Mutations in a nanobody designed against a Bosea DUF6894 protein

The target was a DUF6894 domain-containing protein from Bosea, or possibly one domain of it: MPKYRFMTDDGDTLDLNPDWLDFPDDKAAIREAQRALADMARDSLPDGPHRVMRVVVEVVGGGVVYQASLEFNGEASSDMRAKANAGFAHGNGKLT

The starting nanobody, numbered sequentially along its chain, was: EVQLVESGGGLVQAGGSLRLSCVASGITISGHALAWYRQPPGNERDWVATIYKEEKYYADSVKGRFTVSRDNAKNTLYLQMNSLEPEDTATYYCWDFQEMIWGQGTLVTVSS

Here is the predicted structure of the unmutated complex.
């Protein structure tokens, strides 16, 4: 079986030393990477207003076969409430 | 504009040494994970080495022969290649994990 590894960045910490794992093909490894990205989003979003989370799939003796990212741009919940109360109350938007 | 530019490739005899450079512009590399990949003629792009902070990782095929390093003051990633073999013939690319960008590559040819 081909061997794959998964490099991940949750926006704070980059993990470059995952073990090489057996997967039957690229599709199976990519699915695992997508699941990892979803897990990072669940774990990271409560702690941050802006995050870029990344995953890269590499095959042993080969290059990157898949790369993906999620970018979260939802300002901290307290900031969003303060903005919504102050910024949208008049509807004029000081955003010029 | 973010760019990675490799240099230092060329023709070298088996058993020889070569040092590749990858100069970054538009970013500061010191907090980034940087890697070298290579694409042999007619083949897929293979991982060679990665550096992140003080951590260095190598493909089994190059361990003990290749050394990855960086000079943050020069914003440059290096690959020192020793004991070169014809199987090391490839176009070598640098890659920045956080920016998800590749350099244009530099050709290394190792003759027997």
């Amino acid at each position: 079986m081909p061997k794959y590894r998964f490099m991940t960045d949750d926006g704070d910490t980059l993990d470059l030393n995952p073990d090489w794992l057996d997967f039957p093909d690229d599709k199976a490894a990519i699915r695992e990477a997508q699941r990892a990205l979803a897990d990072m989003a669940r774990d990271s979003l409560p702690d941050g207003p802006h995050r870029v989370m990344r995953v890269v799939v590499e095959v042993v003796g080969g290059g990157v076969v898949y790369q993906a990212s999620l970018e979260f741009n939802g300002e901290a919940s307290s900031d969003m409430r303060a903005k919504a109360n102050a910024g949208f109350a008049h509807g004029n938007g000081k955003l010029t | 504009e973010v760019q990675l530019v490799e240099s230092g490739g060329g023709l070298v005899q088996a058993g020889g040494s070569l040092r590749l450079s990858c100069v970054a512009s538009g970013i500061t590399i010191s907090g980034h994970a940087l890697a070298w990949y290579r694409q042999p003629p007619g083949n897929e792009r293979d991982w060679v080495a990665t550096i992140y902070k003080e951590e260095k990782y190598y493909a089994d095929s190059v361990k003990g022969r290749f050394t990855v390093s960086r000079d943050n003051a020069k914003n440059t990633l290096y690959l020192q290649m020793n004991s070169l073999e014809p199987e090391d013939t490839a176009t070598y690319y640098c890659w920045d994990f956080q920016e998800m960008i590749w350099g244009q590559g530099t050709l290394v040819t190792v003759s027997s």

Nothing was measured experimentally; all structures and effects on binding were predicted by a model.

1. The first candidate, M to F at position 100 in CDR3, left predicted affinity essentially unchanged. The ring kept methionine's contacts with target R54, Q67 and A68, and the residue gained a contact with S69 and a backbone hydrogen bond to Q67. These brought no clear benefit, so the starting design remained the template.

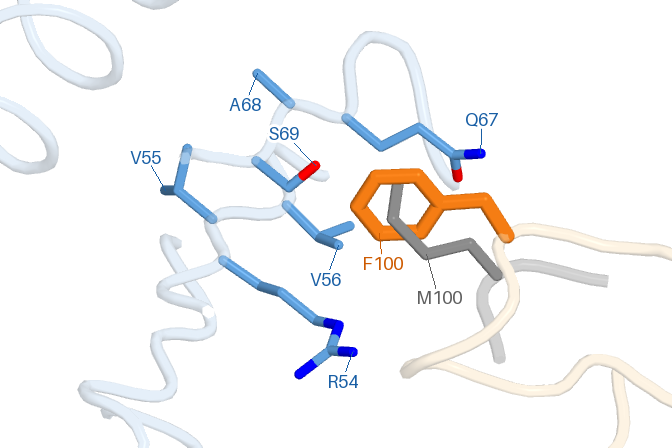
M to F at position 100, with the old side chain in gray, the new in orange and target R54, Q67, A68 and S69 in blue. Throughout, dashed lines are the polar contacts of just the one model drawn; the text counts only contacts that most of the models share.

2. Mutating F to G at position 97 in CDR3 was predicted to be damaging. F97 had rested against target M7, T8, D9, L14, R54 and V56, and the candidate could not be placed reliably on the target. Glycine probably left this broad patch uncovered and loosened the loop.

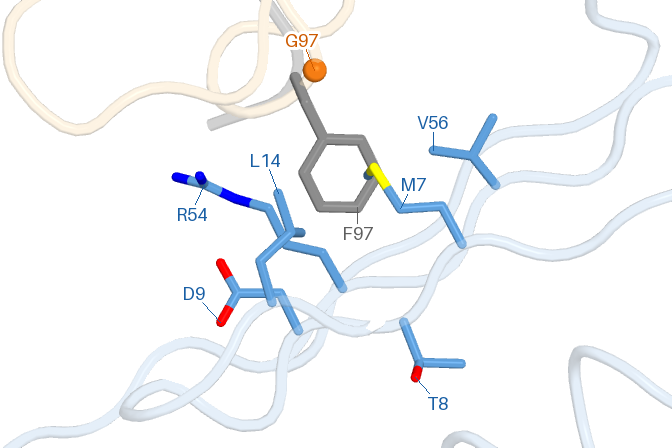
F to G at position 97, with target M7, T8, D9, L14, R54 and V56.

3. With K to E at position 53 in CDR2, predicted affinity increased. Neither residue touched the target consistently. Elsewhere, binder F97 gained a contact with target L16, while binder A33 lost one with target L14. These shifts did not explain the gain, although the charge reversal may have suited the aspartate-rich stretch around those leucines. This candidate became the template.

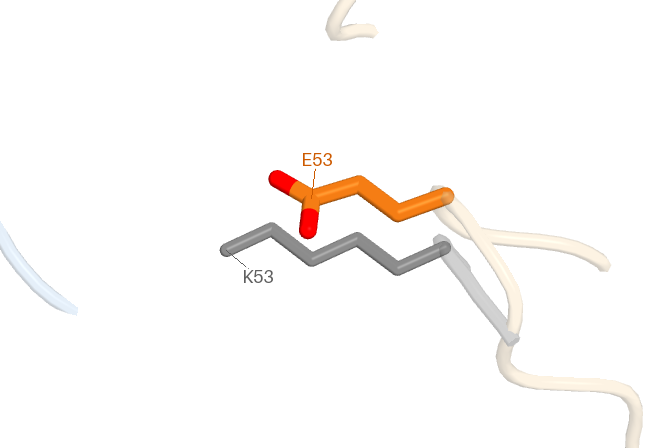
K to E at position 53, with no target residue near enough to draw.

4. The candidate carrying Y to L at position 52 in CDR2 was predicted to bind more weakly. Y52 had lain against the target loop residues L14 and L16, whereas the leucine variant had no dependable binding mode. Hydrophobicity alone apparently could not replace the tyrosine ring.

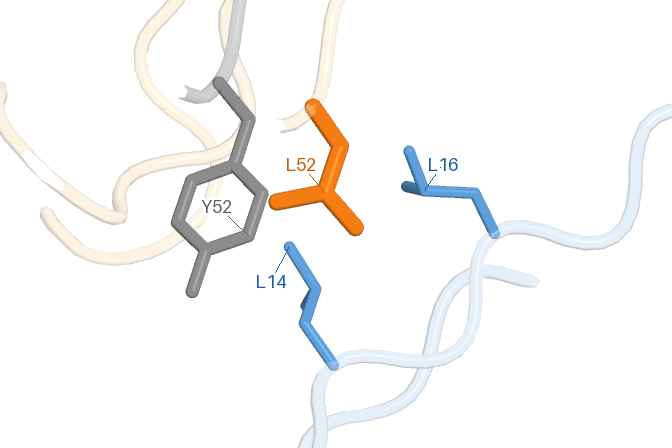
Y to L at position 52, beside target L14 and L16.

5. Mutating W to Y at position 95 in CDR3 increased predicted affinity greatly. Tryptophan had contacted target M7 and V56; tyrosine kept V56, exchanged M7 for V64 and hydrogen-bonded to Q67. Its ring and hydroxyl plausibly suited strands that present valines beside a polar amide. Binder D46 also gained a hydrogen bond to the backbone of target G61, binder Y37 reached target G63, and binder A33 shifted from target L16 to L14. Binder E44 and Y57 lost contact with target G62 and N17, respectively. Y95 joined E53 in the template.

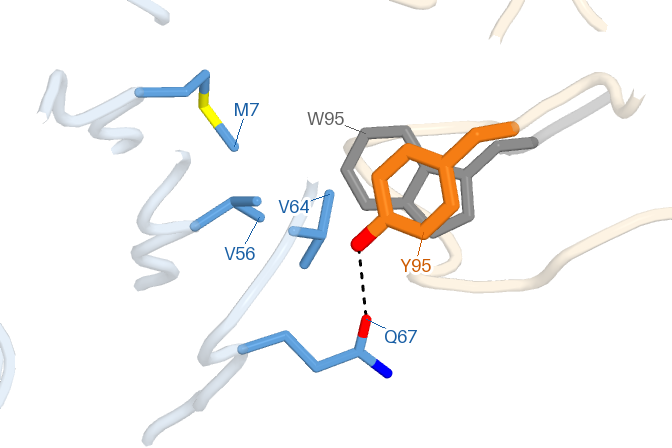
W to Y at position 95, with target M7, V56, V64 and Q67.

6. The mutation E to M at position 55 in CDR2 was predicted to be severely damaging. E55 had only grazed target L16, yet no convincing complex emerged with methionine. So slight a contact did not account for the size of the loss.

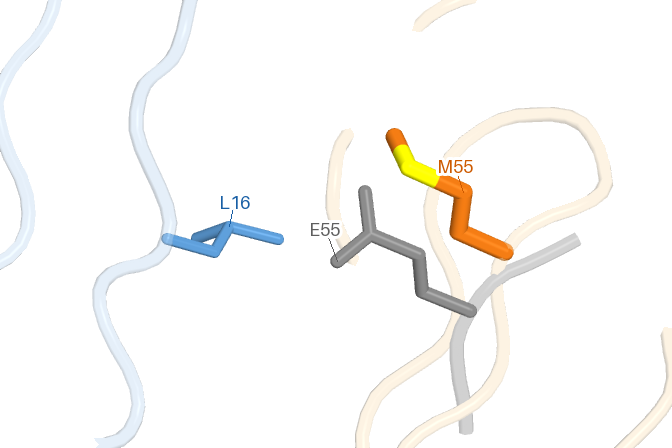
E to M at position 55, near target L16.

7. With F to I at position 97, predicted affinity decreased sharply. In the template, F97 lay across the target strand residues M7, V56 and E58; with isoleucine, the nanobody's placement became uncertain. Together with the glycine result, this suggested a need for a broad, flat side chain.

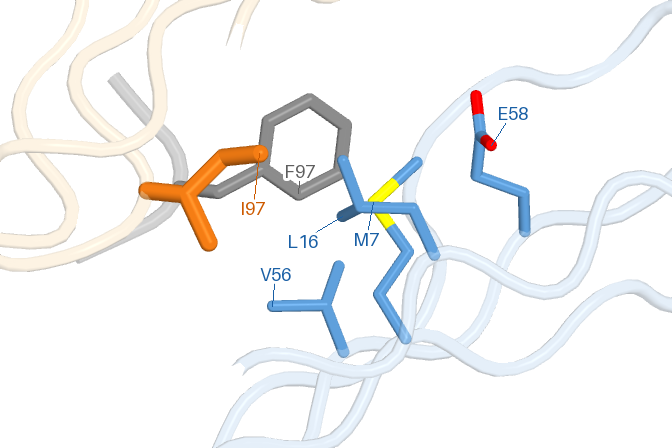
F to I at position 97, with target M7, L16, V56 and E58.

8. The candidate with Y to W at position 52 was predicted to bind far more weakly. No reliable arrangement replaced the packing of Y52 against target L14 and L16. Since the smaller leucine was also unfavorable, the site seemed to select for tyrosine's size and shape, or perhaps its hydroxyl.

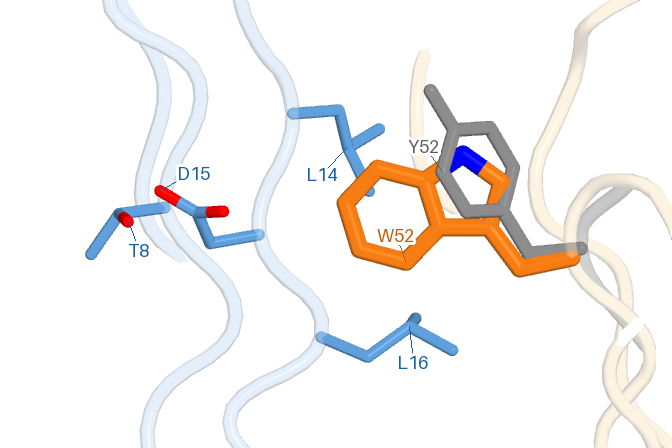
Y to W at position 52, laid onto the template's pose, with target T8, L14, D15 and L16.

9. Mutating T to S at position 50 in CDR2 caused a large decrease in predicted affinity. T50 had touched target L16, and the serine variant's interface was poorly defined. Serine keeps the hydroxyl but lacks the methyl group, which may have supplied packing or steadied the binder's strand.

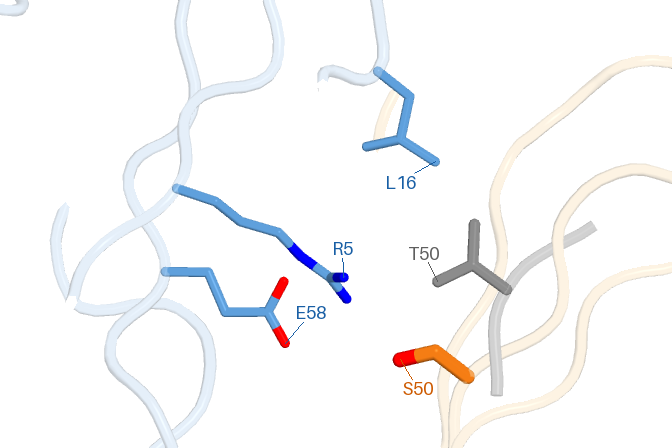
T to S at position 50, with target R5, L16 and E58.

10. The mutation M to E at position 100 was predicted to be highly damaging. M100 had packed against target Q67 and A68, with a backbone hydrogen bond to Q67, but the glutamate variant could not be positioned with confidence. The cost of partly burying a charge was one possible reason.

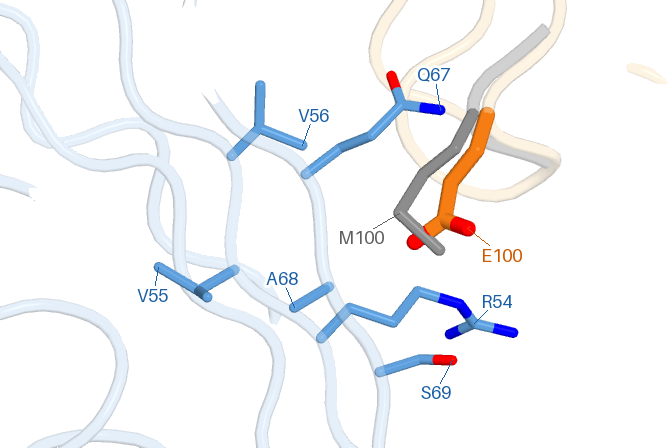
M to E at position 100, laid onto the template's pose, with target R54, Q67, A68 and S69.

11. With M to L at position 100, the nanobody was predicted to bind more weakly. Leucine retained the packing and backbone hydrogen bond with target Q67 but no longer reached A68. Binder Y95 gained packing against target Q67, while binder F97 lost contact with target E58. The shorter, branched side chain probably covered this strand less well.

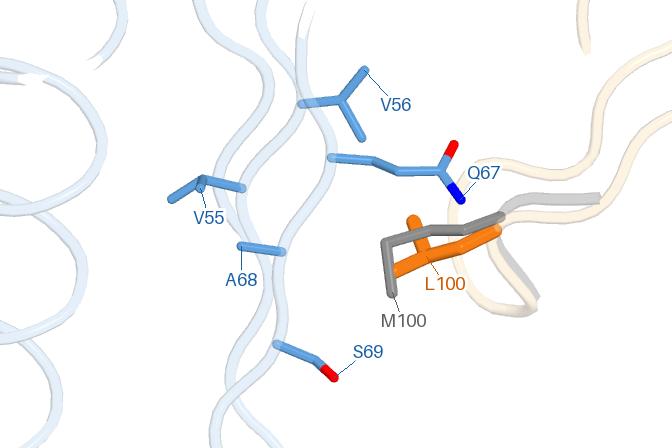
M to L at position 100, with target V56, Q67, A68 and S69.

12. Mutating Y to F at position 95 decreased predicted affinity steeply. Y95 had contacted target V56 and V64 and hydrogen-bonded to Q67; without its hydroxyl, no trustworthy binding mode was found. As tryptophan had also lacked that bond, the result pointed to the hydroxyl as central to tyrosine's advantage.

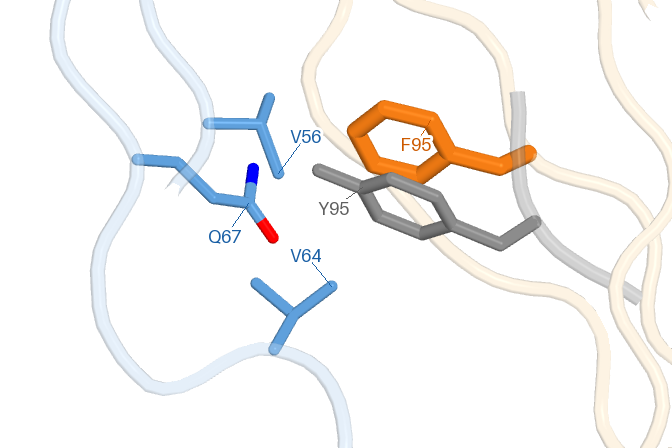
Y to F at position 95, with target V56, V64 and Q67.

13. The candidate bearing Y to R at position 57 in CDR2 was predicted to bind much more weakly. Y57 had leaned on target L16 and P18, and arginine left the complex ill defined. A flexible, charged side chain was presumably a poor substitute for a ring against these nonpolar loop residues.

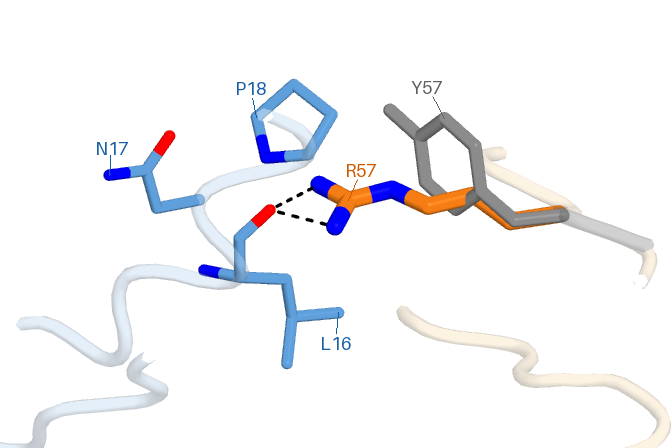
Y to R at position 57, with target L16, N17 and P18.

14. The mutation M to F at position 100, now made alongside E53 and Y95, was predicted to be advantageous. Phenylalanine preserved the contacts with target Q67 and A68, including the backbone hydrogen bond, and added R54, V56 and S69. In the neutral first candidate, it had not reached V56, and the methionine it replaced had already touched R54. The intervening mutations may therefore have given the ring more to contribute. F100 entered the template.

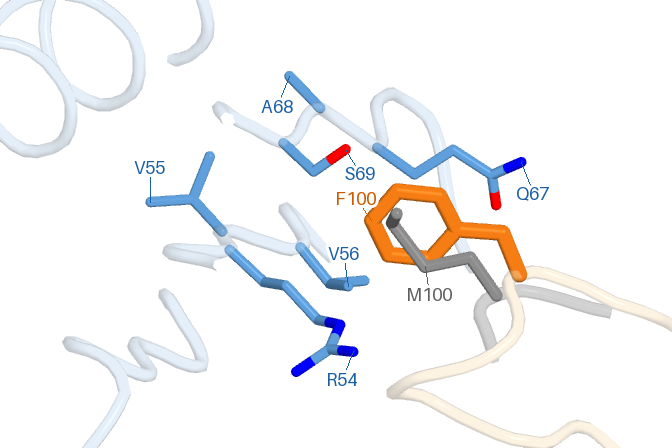
M to F at position 100, with target R54, V56, Q67, A68 and S69.

15. With A to D at position 33 in CDR1, predicted affinity decreased greatly. A33 had sat against target L14, and the aspartate variant lacked a credible bound arrangement. A larger, charged group was probably hard to accommodate beside the leucine.

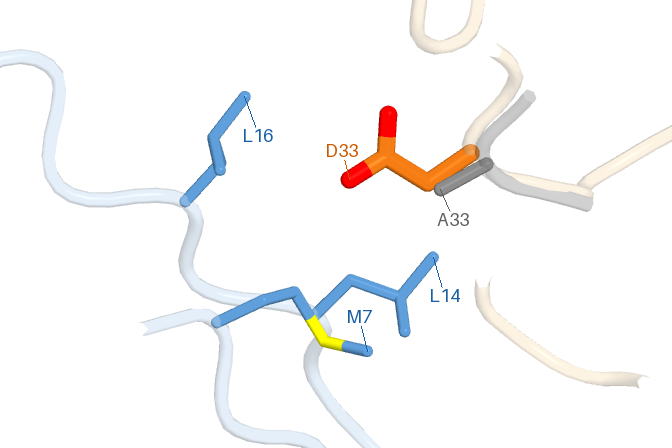
A to D at position 33, with target M7, L14 and L16.

16. Mutating F to H at position 100 was predicted to be strongly damaging. F100 had spanned target R54, V56 and Q67 through S69, whereas histidine's contacts could not be established. Its smaller, more polar ring apparently could not provide the same nonpolar cover.

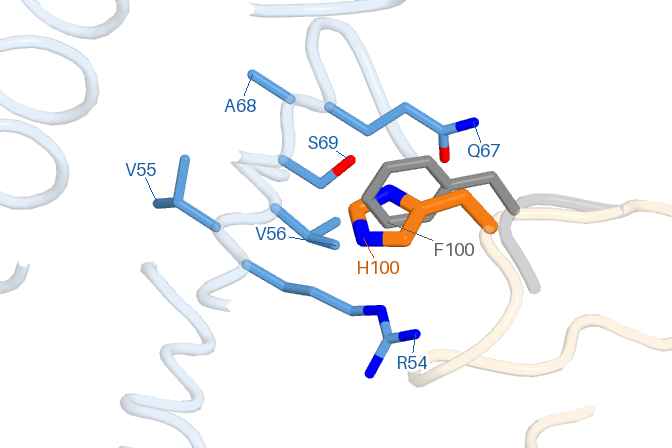
F to H at position 100, with target R54, V56, Q67, A68 and S69.

17. The mutation Y to R at position 57, repeated on the template containing F100, decreased predicted affinity, though less than before. Arginine kept the contact with target P18 but replaced packing against L16 with a hydrogen bond to its backbone. That bond seemingly did not compensate for the lost ring, and Y57 was retained.

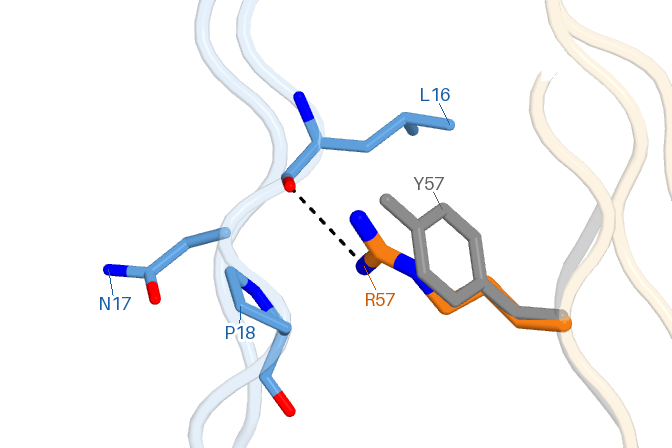
Y to R at position 57, beside target L16, N17 and P18.

The best design combined K to E at position 53, W to Y at position 95 and M to F at position 100. Its interface was modelled with confidence, and it was predicted to bind far more tightly than the starting nanobody.

Its sequence was: EVQLVESGGGLVQAGGSLRLSCVASGITISGHALAWYRQPPGNERDWVATIYEEEKYYADSVKGRFTVSRDNAKNTLYLQMNSLEPEDTATYYCYDFQEFIWGQGTLVTVSS

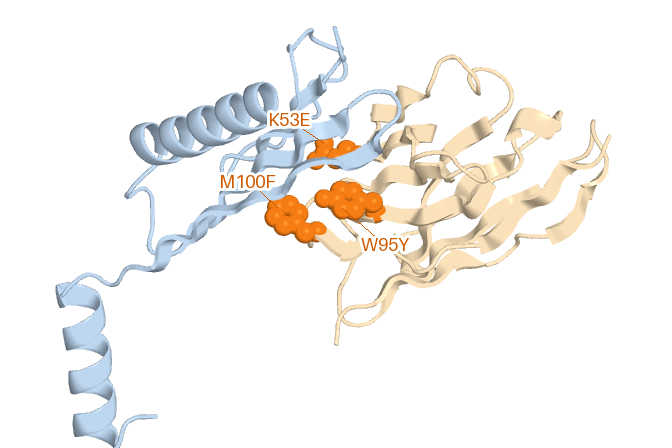
The final complex, with the target in pale blue, the binder in pale orange and side chains that differ from the start as orange spheres.

Against the target's strands, the predictions favored aromatic residues in CDR3: Y95 on target V56 and V64 with a hydrogen bond to Q67, F97 across target M7, V56 and E58, and, once E53 and Y95 were present, F100 spanning target R54, V56 and Q67 through S69. Against the target loop bearing L14, L16 and P18, they favored a small A33, a branched T50 and the tyrosines Y52 and Y57 in the binder. Glutamate was preferred at binder positions 53 and 55, for reasons the contacts left unclear. Binder Q98 and the framework residues Y37, R45, D46, W47 and W102 completed the modelled interface but were never varied.

The predictions disfavored removing the Y95 hydroxyl, the T50 methyl or the rings at positions 52, 57 and 97, as well as enlarging Y52. They also argued against aspartate at position 33, methionine at position 55, and leucine, glutamate or histidine at position 100.